Mutating a helical minibinder against Dps

The surface that this binder covered on Dps, the DNA starvation/stationary phase protection protein, was formed by two helical stretches and their adjoining loops. One side offered an isoleucine, an alanine and a glutamate. The other offered a tryptophan and a leucine, flanked by basic residues and a histidine.

Target sequence: MIYETRHGLAADVRRQVIRILQAALTDALDVRLAVKQAHWNVKGEQFIALHELFDSFVTPLDDEIDTIAERIATLGGAPDGIAQSVVAGTTLSAYPKDITDGGAHLAALAERFAALGNRLRDAIDQSADLGDADTADLFTAASRLLDKSLWLLEAHLQGPSG

Starting binder, 72 residues: NDEYEEEKEELEEEMQALNAEADQQYQEIMKNGPNGKNGREQLAKLKKDYRKETAKLEKRMDELLEAWRAQQ

Structure prediction before any mutation:
């Protein structure tokens, strides 16, 4: 369902962009939960560093999640962020529930941040091709956040030896 | 370019050094009774100091990435 609006983009364009935004929102919410899962369950060597690193991702990711959801609303959509919808729509595999090792958590998060980052990069072109430059700019900013987060995760995977 | 890669490696090395120091302090606190008042205060200070130092590194990482993007 799409609400009436004075927004200048045509309704058909807005519907297509809303689908792109919703897919990104769903995966981002899954990653957000995965970050807290890792934060709560990491044990062992480098506990303080990893515990704090994982938690440090939350606020910047939540800001991007809000930006994506509010863009859906601006275009006349109804952003959908309930847990049941995330489970049904996520493209990410279930986060492992039986790991405590920091390296395992780093690898699991890096895989998911990379997957979300790839979705966000693809969404830049998709929304630009539909004529929504503002949404393409939004995804560019989100993609840059994910690049930094991935750098941090991968640097910690290399840390003990180097 | 070479300047970007050198600064990136320096930041990663500084982060690793901070992490190693924080891990050493954490292990010492765990040996000395982390659940008493003194242990809890030491853990809180360790977390606060670590967040402060890593925030500085993350800001420098942001600046490096922005400079790199501006040159592309």
């Amino acid at each position: 369902m799409i609400y009436e609006t004075r927004h200048g983009l045509a309704a058909d364009v807005r519907r297509q962009v809303i689908r792109i935004l919703q897919a990104a929102l769903t995966d981002a919410l899954d990653v957000r939960l995965a970050v807290k899962q890792a934060h709560w369950n990491v044990k062992g060597e480098q506990f303080i560093a990893l515990h704090e690193l994982f938690d440090s991702f939350v606020t910047p990711l939540d800001d991007e999640i809000d930006t994506i959801a509010e863009r859906i609303a601006t275009l006349g959509g109804a952003p959908d962020g309930i847990a049941q919808s995330v489970v049904a729509g996520t493209t990410l595999s279930a986060y492992p529930k039986d790991i405590t090792d920091g390296g395992a958590h780093l690898a699991a998060l890096a895989e998911r941040f990379a997957a979300l980052g790839n979705r966000l990069r693809d969404a830049i072109d998709q929304s630009a091709d539909l004529g929504d430059a503002d949404t393409a700019d939004l995804f560019t900013a989100a993609s840059r956040l994910l690049d930094k987060s991935l750098w941090l995760l991968e640097a910690h995977l290399q840390g003990p030896s180097g | 370019n070479d300047e970007y890669e050198e600064e990136k490696e320096e930041l990663e090395e500084e982060m690793q050094a901070l992490n190693a120091e924080a891990d050493q302090q954490y292990q010492e606190i765990m040996k000395n009774g982390p659940n008493g008042k003194n242990g809890r205060e030491q853990l809180a200070k360790l977390k606060k100091d670590y967040r402060k130092e890593t925030a500085k590194l993350e800001k420098r990482m942001d600046e490096l990435l922005e400079a790199w993007r501006a040159q592309q």

Every structure and every verdict on binding here came from prediction, not measurement.

In the starting model, binder helix 1 ran from target W151 past H156 to Q46, and helix 2 returned from target I48 and E52 to K148 and R144. Each trial mutated the working design, meaning the best so far, which was replaced only by a variant predicted to be better.

1. E58→K + L65→I + R69→K, all in helix 2, was disfavored by the calculation. Binder E58 had formed a salt bridge with target K148, whereas the lysine hydrogen-bonded to target S56. The other two positions kept their partners. Reversing a charge beside a basic patch was a plausible cost, although no mutation was isolated.

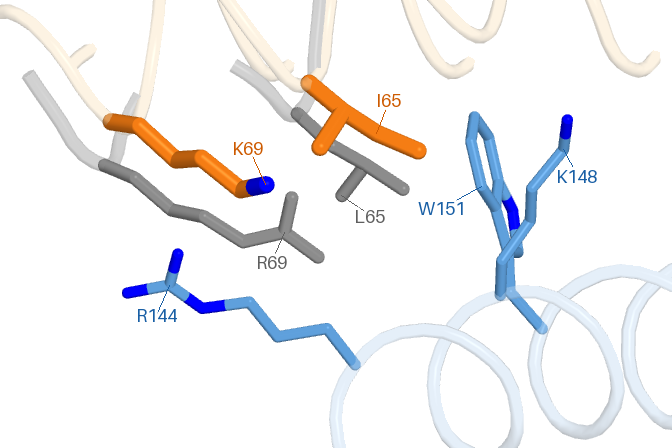
L65→I and R69→K near target R144, K148 and W151, with old side chains gray, new ones orange and target residues blue. Each close-up shows one of several predicted models, with close polar atoms joined by dashes; the discussion ignores those that don't recur across predictions.

2. K8→M + D23→A + R69→K was predicted to bind far worse, and the variant could not be placed with confidence. Binder K8 had rested on target W151, and binder D23 had hydrogen-bonded to the backbone of target Q46. An alanine side chain cannot make that bond, which may have contributed.

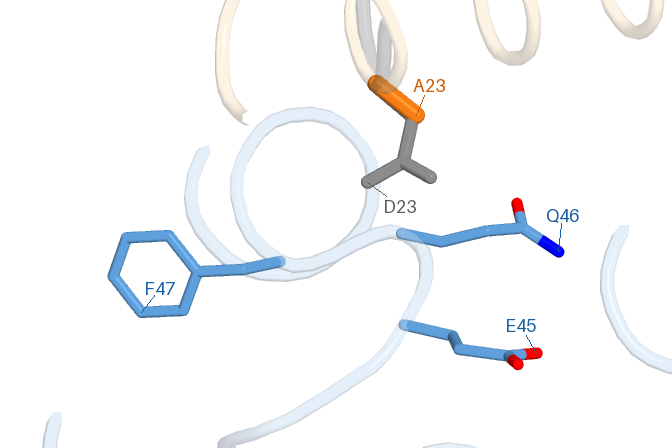
D23→A, overlaid on the earlier pose, with target E45, Q46 and F47.

3. With L43→H, in helix 2, the modelled interface deteriorated. The leucine had made no consistent target contact, and histidine only grazed target I48. Meanwhile binder K47 left target I48 for a salt bridge with target E52, suggesting that the more polar ring disturbed nearby hydrophobic packing.

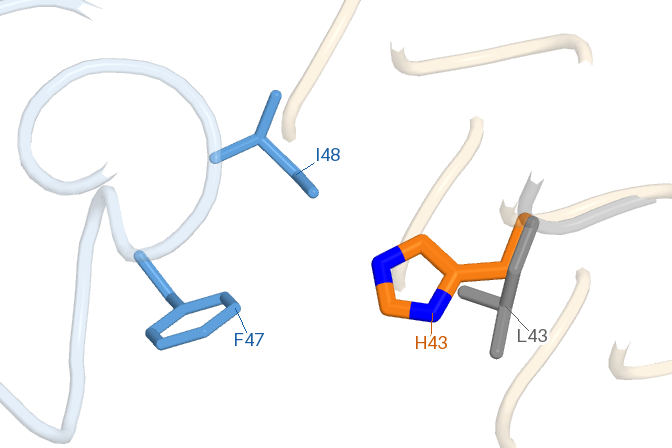
L43→H beside target F47 and I48.

4. The calculation strongly disfavored L11→Q + E12→D + M61→L and gave no reliable binding geometry. All three original residues had met target W151: L11 marginally, E12 through a hydrogen bond and packing, and M61 while also covering target L152. Changing so much around one ring may have spoiled its fit.

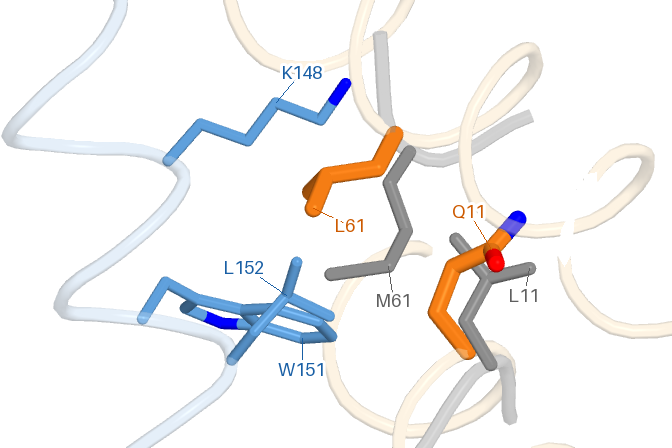
M61→L and L11→Q with target K148, W151 and L152.

5. N19→I + K47→H + Y50→M was predicted to be very harmful. Binder N19 had hydrogen-bonded to target H156, K47 had leaned on target I48, and Y50 had covered target I48, A49 and E52. Losing a polar partner and a broad ring could explain the result, but no trustworthy model of the new contacts emerged.

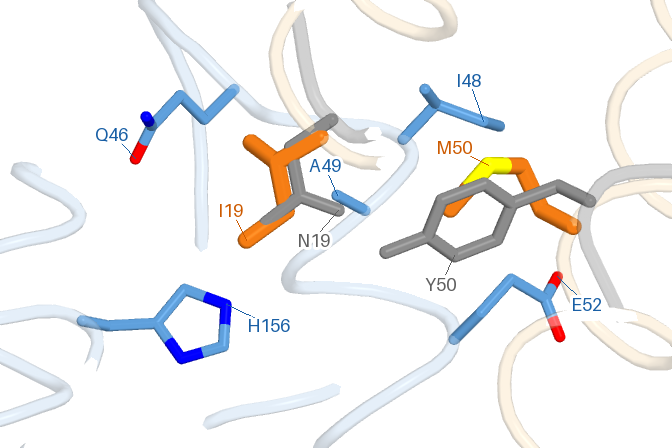
Y50→M and N19→I among target I48, A49, E52 and H156.

6. Q16→R, in helix 1, was predicted to be harmless. Glutamine had touched target G159, and the longer arginine also reached target P160. The extra contact with this loop brought no evident benefit, so Q16 stayed.

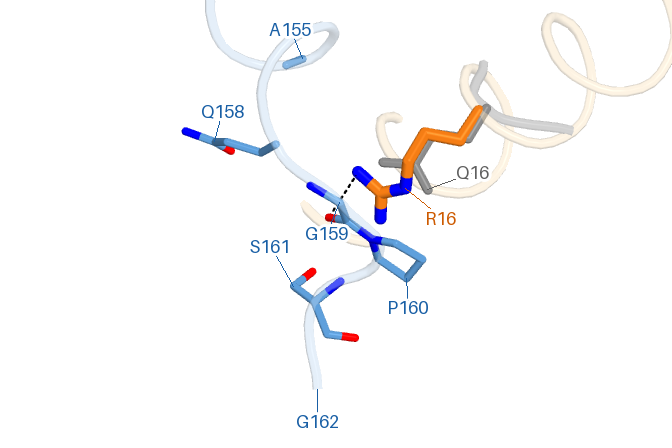
Q16→R near target Q158, G159 and P160.

7. Under A22→P + D62→Y + L64→P, the modelled interface deteriorated sharply, leaving the binder's placement uncertain. Binder D62 had formed a salt bridge with target K148, while A22 and L64 had only brushed the target. Proline lacks the backbone hydrogen that a helix needs, so one in each helix probably damaged the scaffold, whatever the tyrosine did.

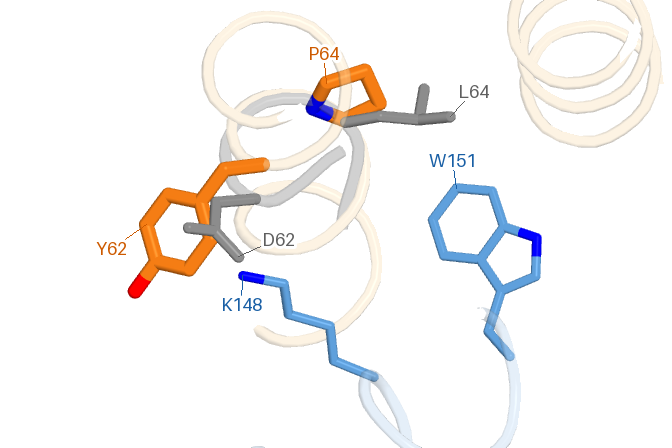
D62→Y and L64→P, overlaid on the earlier pose, with target K148 and W151.

8. Y50→F + E58→V + L65→P was predicted to bind worse. Binder F50 kept target A49 and E52 but lost I48, V58 traded the salt bridge for packing on target L152, and P65 let go of target K148 and W151. Helix 1 contacts changed too, including loss of the bond from D23 to target Q46. Proline may have distorted helix 2, but the three effects could not be separated.

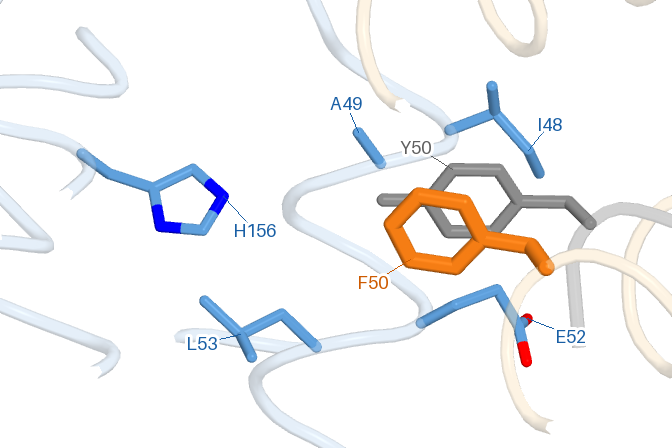
Y50→F with target I48, A49 and E52.

9. R51→K left the prediction essentially unchanged and was not adopted. Lysine preserved this helix 2 position's packing and salt bridge with target E52, suggesting that either positive side chain could serve.

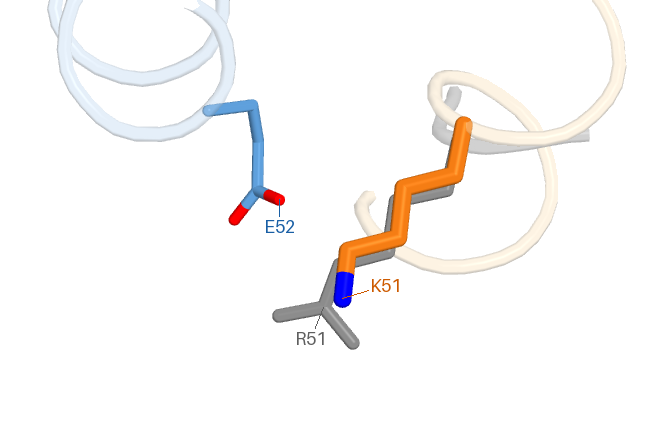
R51→K beside target E52.

10. R69→W was favored by the calculation and became the working design. Near the end of helix 2, arginine had lain against target R144, putting two positive charges together. Tryptophan kept the contact, presumably relieving repulsion while offering an aromatic face suited to arginine. Binder D62 lost its packing on target K148 but kept the salt bridge.

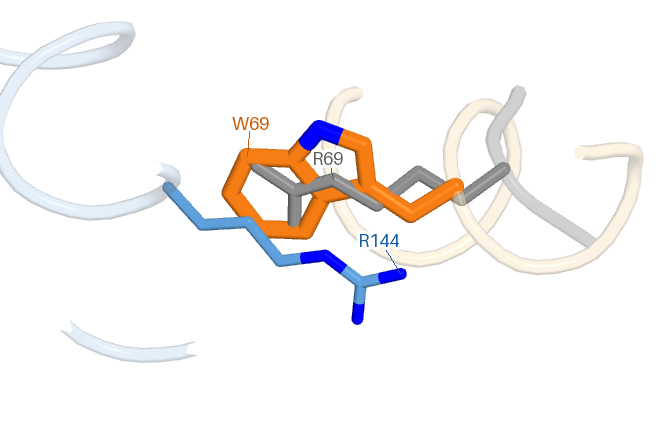
R69→W beside target R144.

11. A22→M + L43→M + L65→A was strongly disfavored, with no dependable model of the complex. Binder A22 and L43 had lightly touched target I48, and L65 had covered target K148 and W151. Methionine may have crowded position 22, or alanine may have left a gap at 65.

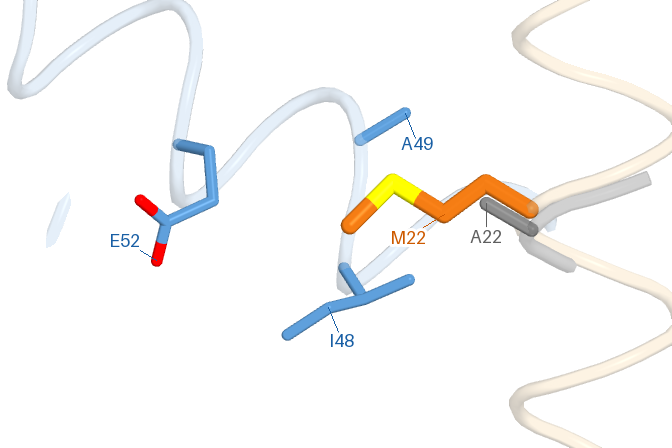
A22→M near target I48, A49 and E52.

12. D23→S + K47→A + E58→A was predicted to bind much worse. The original side chains had engaged target Q46, I48 and K148, respectively. Shortening all three probably removed support along the interface, although the variant's position was too uncertain to show this.

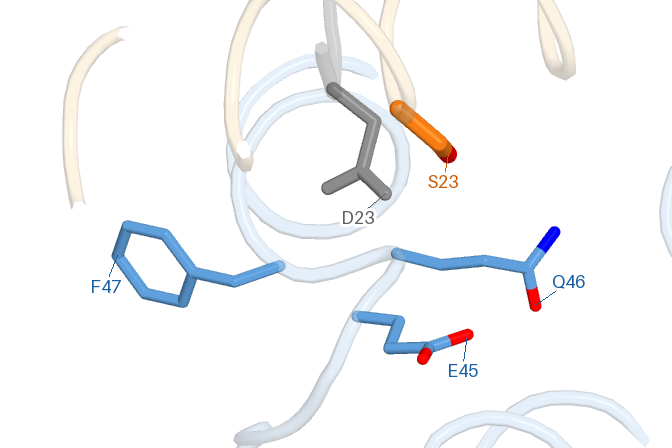
D23→S near target E45, Q46 and F47.

13. The calculation was indifferent to M15→L, so M15 stayed. Methionine in helix 1 had spanned target A155 and H156, whereas leucine reached only H156. Its contact with target A155 therefore appeared dispensable.

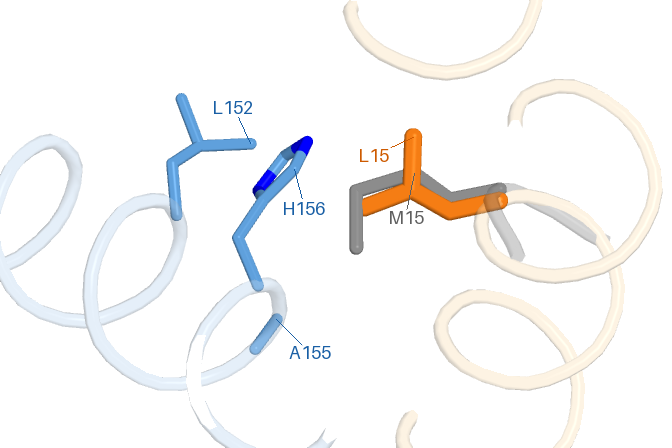
M15→L with target L152, A155 and H156.

14. With E9→R + N38→D + K47→Q, the modelled interface improved, and all three mutations joined W69 in the working design. Binder positions 9 and 38 made no persistent target contact before or after. Position 47 gave up packing on target I48 and merely skimmed target H51 and E52. These contacts did not explain the gain, and no single mutation could be credited.

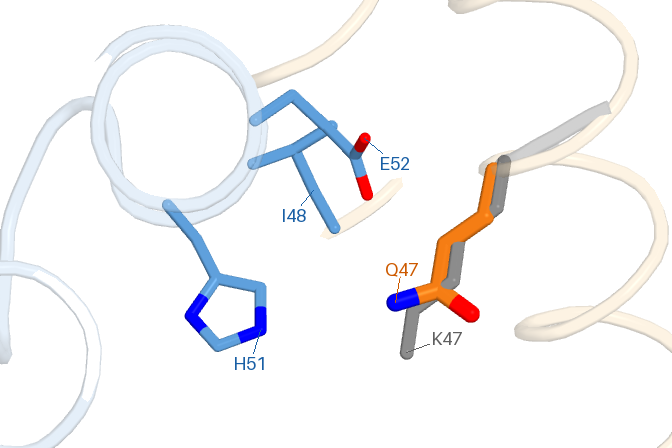
K47→Q near target I48, H51 and E52.

15. E58→Y was predicted to be neutral and was not carried forward. Tyrosine gave up the salt bridge and packing with target K148 and settled against target L152, while binder D62 regained packing on that lysine. New nonpolar contact apparently offset the lost charge pair.

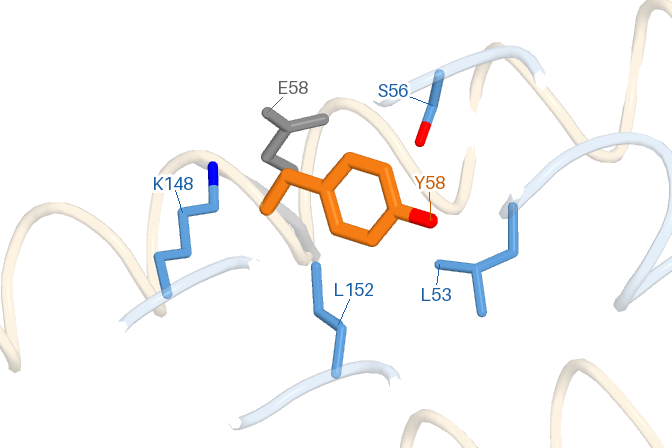
E58→Y among target L53, S56, K148 and L152.

16. E12→D was predicted to be harmful. Aspartate, one carbon shorter, kept the hydrogen bond to target W151 but lost the packing on target W151 and A155. Binder M15 also lost touch with that alanine. Glutamate's length thus seemed to matter, which may also have contributed to trial 4.

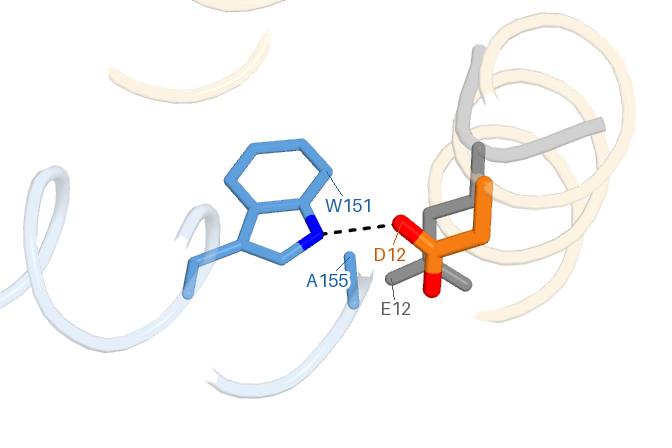
E12→D with target W151 and A155.

17. The calculation disfavored E58→W. Glutamate's salt bridge to target K148 gave way to glancing contacts with target S56, K148 and L152. Unlike tyrosine, the bulkier ring apparently could not pack well enough to compensate.

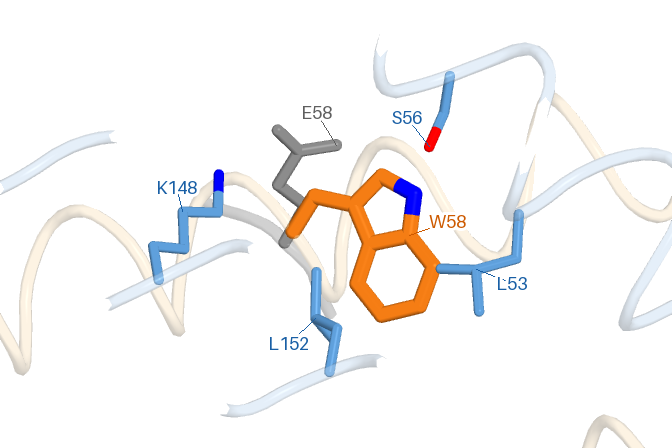
E58→W among target L53, S56, K148 and L152.

18. M15→L + E58→Y + D62→S was predicted to bind about as well as the working design, which stayed in place. Binder L15 touched target H156, Y58 lay against target L53 and L152, and E12 lost contact with target A155. Both salt bridges to target K148 were gone, but binder S62 packed against it and formed a hydrogen bond, suggesting that neutral partners could suffice.

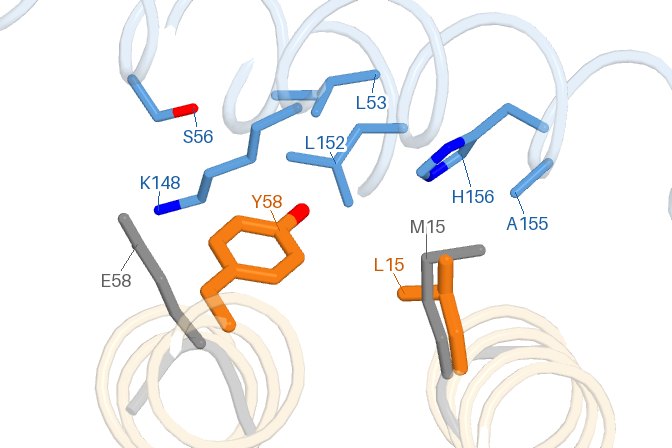
E58→Y and M15→L with target L53, K148, L152 and H156.

The best design overall came from trial 14 and carried E9→R + N38→D + K47→Q + R69→W. It was predicted to bind far better than the start, and its interface was modelled with confidence.

Final sequence: NDEYEEEKRELEEEMQALNAEADQQYQEIMKNGPNGKDGREQLAKLQKDYRKETAKLEKRMDELLEAWWAQQ

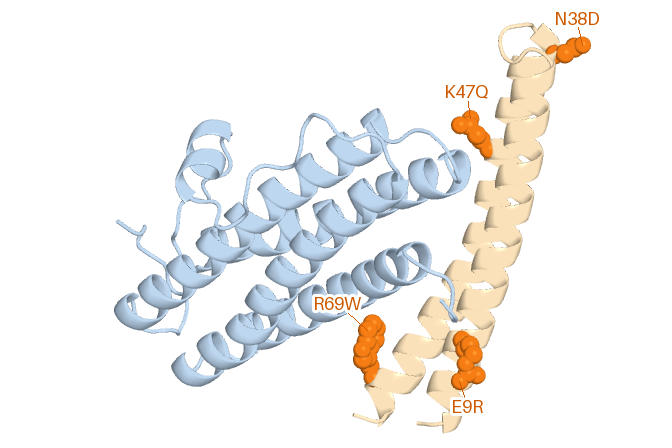
The final complex, with the target pale blue, the binder pale orange and side chains that differ from the start as orange spheres.

The predictions favored a binder that covered both hydrophobic patches. Binder K8, E12, M61 and L65 surrounded target W151, with glutamate preferred to aspartate at 12. A small A22, aromatic Y26 and Y50, and aliphatic L46 on the binder enclosed target I48. Binder N19 and D23 added hydrogen bonds to target H156 and Q46, though neither was tested alone.

Among the target's charged residues, E52 accepted arginine or lysine at binder position 51, and R144 was better matched by tryptophan than arginine at 69. Target K148 was served by acids at binder positions 58 and 62, but tyrosine at 58 was tolerated, also in a variant with serine at 62. The calculation disfavored histidine at 43, tryptophan at 58, and combinations that put proline into a helix or trimmed several contacting side chains at once.